Minibinder design against an ECF-subfamily sigma-70 factor

A helical isoleucine marks this site on the RNA polymerase sigma-70 factor (ECF subfamily) from Pseudonocardiaceae. The starting 63-residue minibinder surrounds it with aromatic and aliphatic side chains. All structures and binding effects here are predicted by computation, not measured.

Target: MEDLLARVAEGDAAAFERLYRDFSGLVFHTVFAVLQDHAQTEEVAQETFLELWSTASRFKRTQGNGAGWVIMIARRRAVDRVRAAQAARERDNLIAHQAPIPTEPDPIEYVLGDAETRQIQAALAALPAEQRELLVQAYIRGVPYREIAAAMGIPVNTVKSRVRLALARLRALVPP

Starting binder: MSKEKREFLKKMFLDLLKKQGNFKEEDKEFAEKISDEELIKRLKKLIKIAFKNLYKKVFYYYF

The predicted pose of the binder on its target:
Amino acid sequence: MEDLLARVAEGDAAAFERLYRDFSGLVFHTVFAVLQDHAQTEEVAQETFLELWSTASRFKRTQGNGAGWVIMIARRRAVDRVRAAQAARERDNLIAHQAPIPTEPDPIEYVLGDAETRQIQAALAALPAEQRELLVQAYIRGVPYREIAAAMGIPVNTVKSRVRLALARLRALVPP
Amino acid sequence: MSKEKREFLKKMFLDLLKKQGNFKEEDKEFAEKISDEELIKRLKKLIKIAFKNLYKKVFYYYF
């Protein structure tokens, strides 16, 4: 993740494409937890990645991990979207009524709350997209191997072998 | 939330319960009946466990 952000800061479009592939699902879920509207979530997710492209040079490894930083941007933009809608309603005006308060805490914040979770998320971000997607499906979404195999049109034992290889690569990316 | 999104989250909830060894047949009916908000709340907890389990698998030598 942090290496991708450094390359994005240098204008590397291939690194940005990889960043998008690896994190679009996480960004979508972060934003959706706040907005709970699919069309608006897609818009804010796109805005999040545009901000990542333009501001990647501001990320400093000493301030935390890159996945946490991406999630913070996604959540801030989602909350800003809710607040903008509230402000517009207040200007239209309304004598008595209360603007909705932005709803609840982002579920992804709880997922990113401890060092172990952030460490494994960063390592997942550094995997090739196919291996990352495979591990996300199998372990984060809990999809049974036979369903993954059916969706990919390959034998279950091939899925098992690819998962084992992905886990081995993930282990190599995480410092002891 | 939309019917399609609800079905997606419900499936993920049940799949994670099965993966984590906590699935009971009554959870199917429970997942049908709870509010969207409660489903999301419970799913957040399961996703957190899923990341911790992946961490353990990576750091504890064997997968």

That isoleucine is target I120. The binder's third helix lies across it, while its first helix meets target Y139, R141, G142 and E147. Each round tests a binder substitution against the parent sequence, the best design up to that point.

Round 1. L16->Q alters a first-helix leucine resting against target R141 and G142. Predicted affinity is essentially unchanged, and the leucine stays. Glutamine still contacts R141 and hydrogen-bonds to the backbone of target Y139 and I140, but binder K57 loses its backbone hydrogen bond to target R171. The gains and losses may cancel.

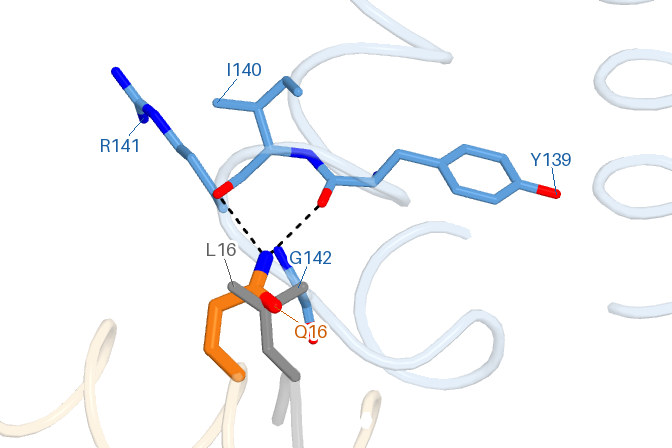
L16->Q beside target Y139, I140, R141 and G142, with the old side chain gray, the new one orange and target residues blue. In every panel, a dashed line is a polar contact in that particular model; only those that persist from model to model count as bonds in the text.

Round 2. Y61->G removes a tyrosine in the binder's tail that only grazes target R171. Predicted affinity increases sharply, and G61 enters the parent sequence. Glycine makes just as little contact with R171, so the contacts do not explain the gain. Less bulk or a freer backbone may help the tail settle.

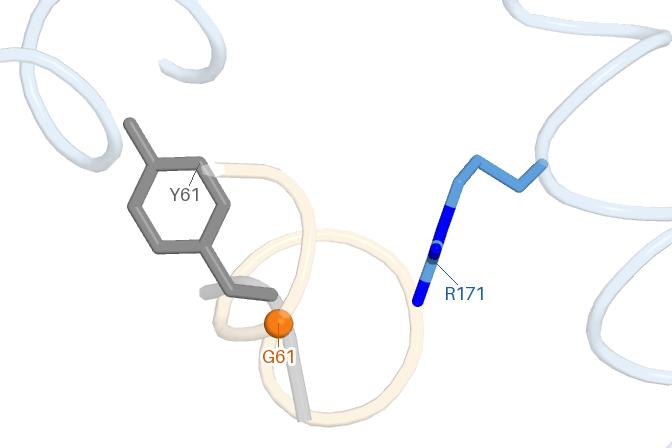
Y61->G near target R171, with the old binder overlaid on the new pose.

Round 3. F63->I changes the last binder residue, which brushes target H29. Predicted affinity is lower, so phenylalanine is retained. Isoleucine lies against target L167, A168 and R171, but these added contacts bring no benefit, and the reason for the loss is unclear.

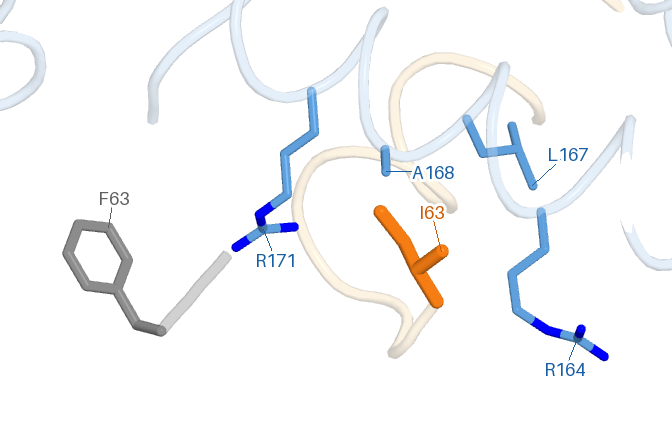
F63->I near target R164, L167, A168 and R171, with the old binder overlaid on the new pose.

Round 4. A50->V enlarges a third-helix alanine that sits against target I140. Predicted affinity decreases steeply, and the substitution is dropped. The variant has no reliably modelled pose. The gap here probably fits a methyl group but not a branched side chain.

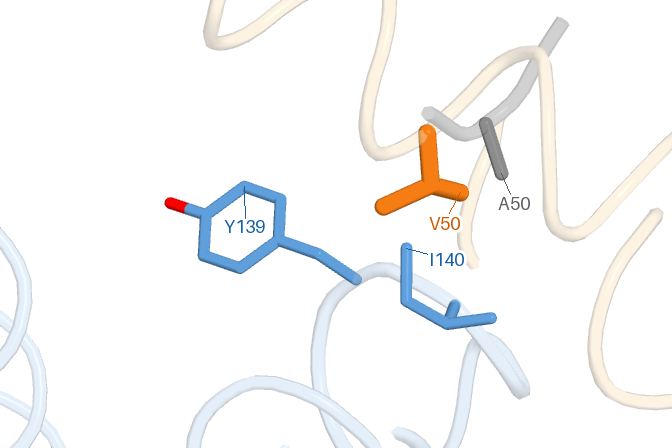
A50->V beside target Y139 and I140, with the variant overlaid on the parent's pose.

Round 5. Y62->D puts an acid in place of a tail tyrosine that lightly touches target R171. With predicted affinity about level, the parent sequence stands. Aspartate finds no lasting partner, the binder shifts, and its L9 leaves target P107. The ring at position 62 seems to contribute little.

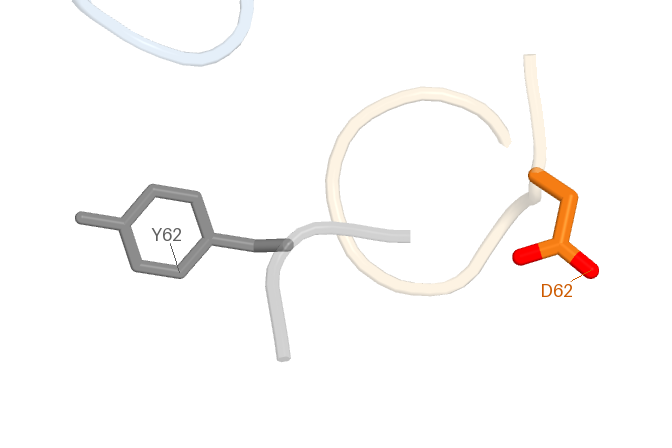
Y62->D, with the old binder overlaid on the new pose and no target residue close enough to draw.

Round 6. V58->D replaces a third-helix valine that nestles against target I120, L170 and R171 and forms a backbone hydrogen bond to R171. Predicted affinity is far lower, and valine stays. No dependable pose emerges. Even with an arginine nearby, burying a carboxylate among nonpolar side chains is likely too costly.

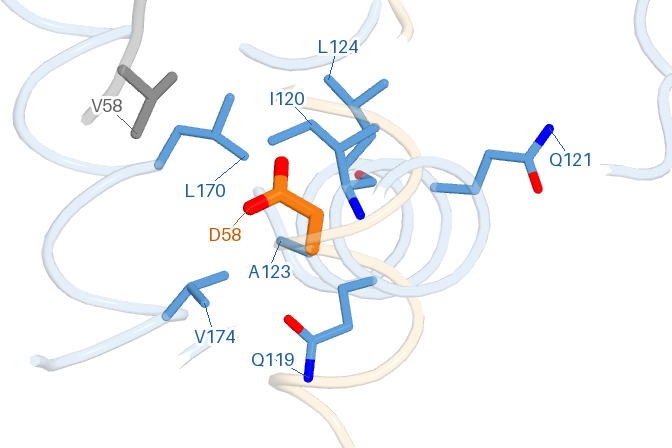
V58->D near target I120, L124, L170 and V174, with the variant overlaid on the parent's pose.

Round 7. I47->L moves the branch point of a third-helix side chain that contacts target P107, I108 and V111. Modest as the change looks, predicted affinity decreases greatly, and it is not kept. Leucine rests on target I140 instead. Side-chain shape appears to matter here, since the two residues have the same size and similar hydrophobicity.

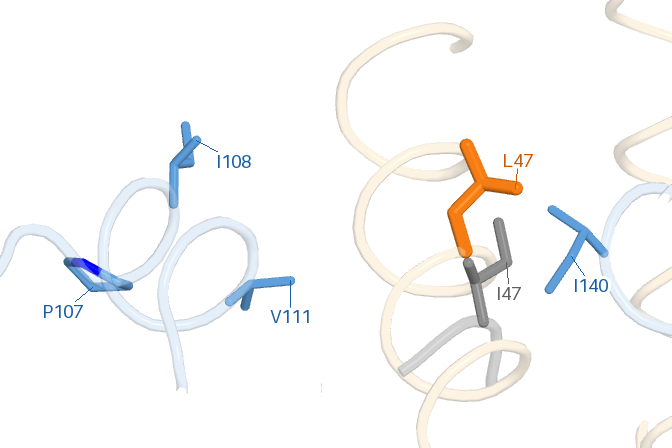
I47->L among target P107, I108, V111 and I140.

Round 8. K52->N swaps out a third-helix lysine that forms a salt bridge with target D114. Predicted affinity decreases, and the parent sequence keeps its lysine. Asparagine hydrogen-bonds to target T117, but this short, neutral side chain apparently cannot make up for the charge pair.

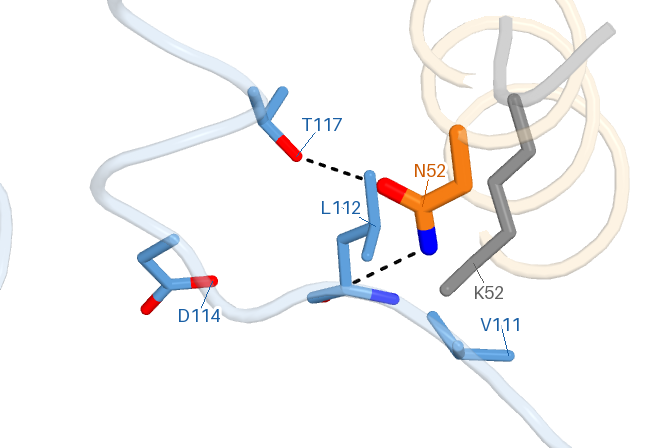
K52->N near target V111, L112, D114 and T117.

Round 9. Y55->W widens a third-helix ring lying on target E116 and I120. The variant's predicted affinity is lower, and it is set aside. Tryptophan contacts target Q119, I120 and V174 in a shifted pose, which lacks both the K52 salt bridge to target D114 and the L9 contact with target P107. The larger ring may push the binder out of register.

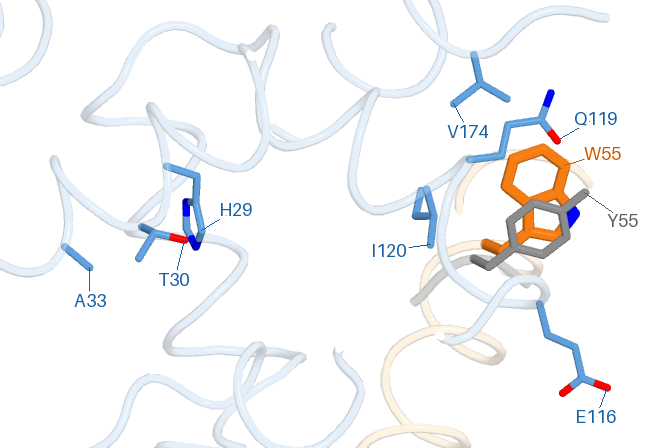
Y55->W with target E116, Q119, I120 and V174 among its neighbours.

Round 10. K5->R exchanges one base for another at a first-helix position with no consistent target contact. Predicted affinity hardly moves, so K5 remains. The pose changes and arginine skims target Q36 and P107, probably too lightly to matter.

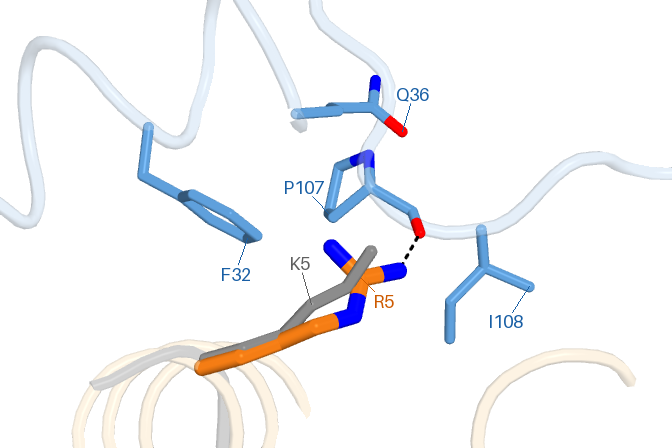
K5->R near target F32, Q36, P107 and I108, with the old binder overlaid on the new pose.

Round 11. I47->V shortens the isoleucine that contacts target P107, I108 and V111. Predicted affinity is higher, and V47 joins G61 in the parent sequence. Valine only grazes target I140, and binder L9 loses target P107, so added contact does not account for the gain. Together with round 7, this suggests a preference for a compact side chain branched at the beta carbon.

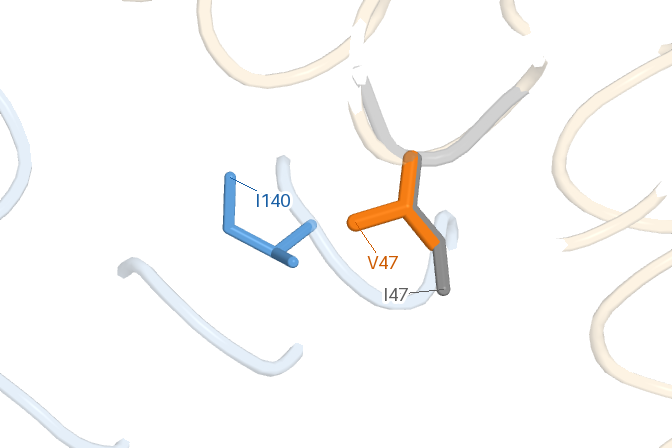
I47->V near target I140, with the old binder overlaid on the new pose.

Round 12. F63->I is tested in the new parent sequence, where phenylalanine lies along target L167, A168 and R171. Predicted affinity decreases, and F63 stays. This time isoleucine holds no stable contact, and the binder moves. Isoleucine fares worse in both backgrounds, whether or not it reaches this helix, so the flat ring may simply suit the tail better.

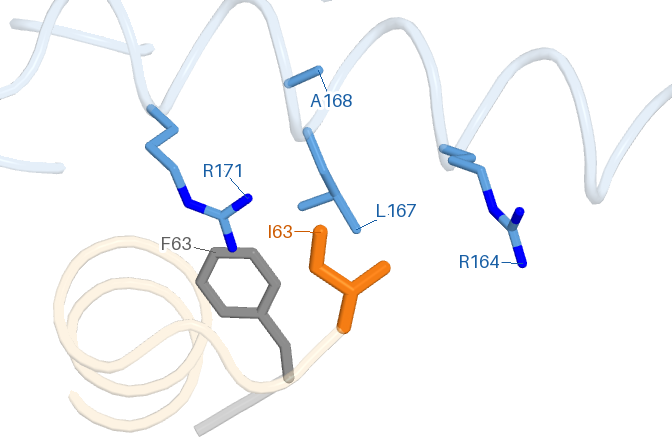
F63->I beside target R164, L167, A168 and R171.

Round 13. F51->T replaces a third-helix ring set among target T117, I120, Q121, L124 and I140. Predicted affinity is much lower, leaving the parent sequence as it is. Threonine reaches only T117, and binder A50 loses target I140. A small polar residue probably leaves this largely hydrophobic pocket unfilled.

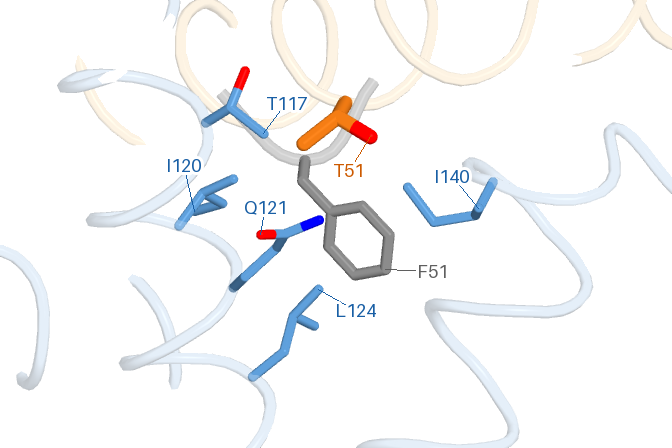
F51->T among target T117, I120, Q121, L124 and I140.

Round 14. L16->Y brings an aromatic ring to the leucine position facing target R141 and G142. A large decrease in predicted affinity follows, and leucine is kept. The complex cannot be modelled with confidence. Because glutamine is tolerated here, the likely problem is the ring's bulk and rigidity rather than its polar hydroxyl.

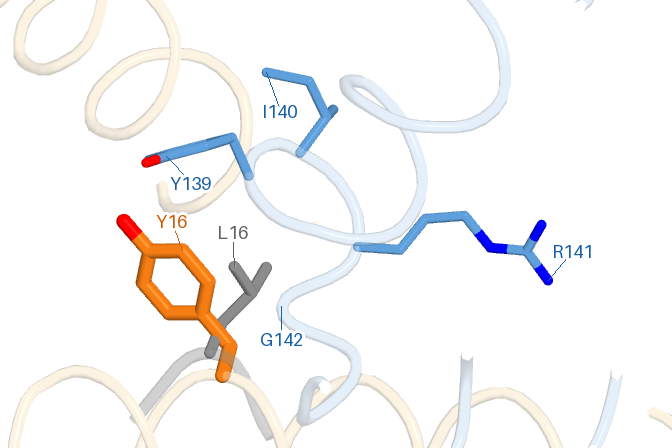
L16->Y near target Y139, I140, R141 and G142, with the variant overlaid on the parent's pose.

Round 15. F59->K puts a charge late in the third helix, where phenylalanine contacts target V174. Predicted affinity increases, and K59 is carried forward. Lysine hydrogen-bonds to the backbone of target P175 and P176, and as the pose adjusts, binder Y55 and V58 pick up V174. The gain plausibly comes from adding polar bonds while neighbours take over the nonpolar contact.

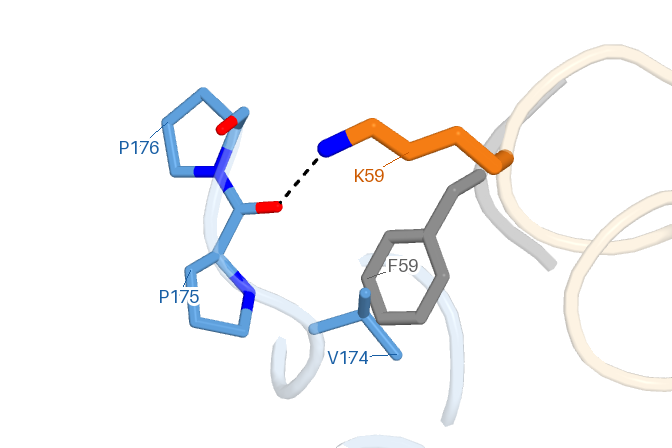
F59->K beside target V174, P175 and P176, with the old binder overlaid on the new pose.

Round 16. K44->S trims a third-helix lysine that runs along target A33, V34 and Q36 and hydrogen-bonds to the V34 backbone. Predicted affinity is about the same, and the substitution is not adopted. In a shifted pose, serine lightly touches target E43, Q46, E47 and L50, while binder K48 gains a salt bridge to target D114. That pairing may offset the lost contacts.

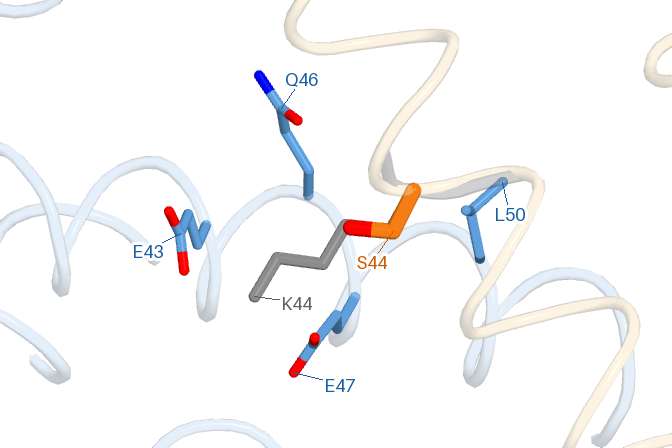
K44->S near target E43, Q46, E47 and L50, with the old binder overlaid on the new pose.

The best design carries I47->V/F59->K/Y61->G. Its predicted affinity is far higher than that of the starting binder, and its interface is modelled with confidence.

Final binder: MSKEKREFLKKMFLDLLKKQGNFKEEDKEFAEKISDEELIKRLKKLVKIAFKNLYKKVKYGYF

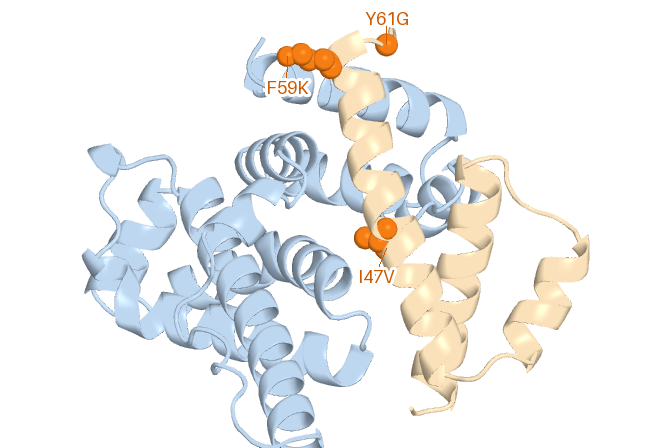
The final complex, with the target pale blue, the binder pale orange and the side chains that differ from the start as orange spheres.

The predictions favor a hydrophobic third helix covering target I120, L124, I140 and L170. They call for a large nonpolar side chain at binder position 51, a nonpolar one at 58, a small one at 50, and tyrosine over tryptophan at 55. L54 shares this surface but is untested. At 47, which meets target F32 in the final model, valine is preferred to isoleucine and especially to leucine.

Around that core, the predictions favor lysine at 52 to pair with target D114 and lysine at 59 to reach the backbone of target P175 and P176. The tail does best with glycine at 61, whose backbone bonds to target R171 in the final model, and phenylalanine at 63 along the same target helix. Positions 5, 44 and 62 tolerate the substitutions tried, and 16 accepts leucine or glutamine. The main things to avoid are extra bulk at 16 or 50, leucine at 47, a small polar residue at 51 and an acid at 58.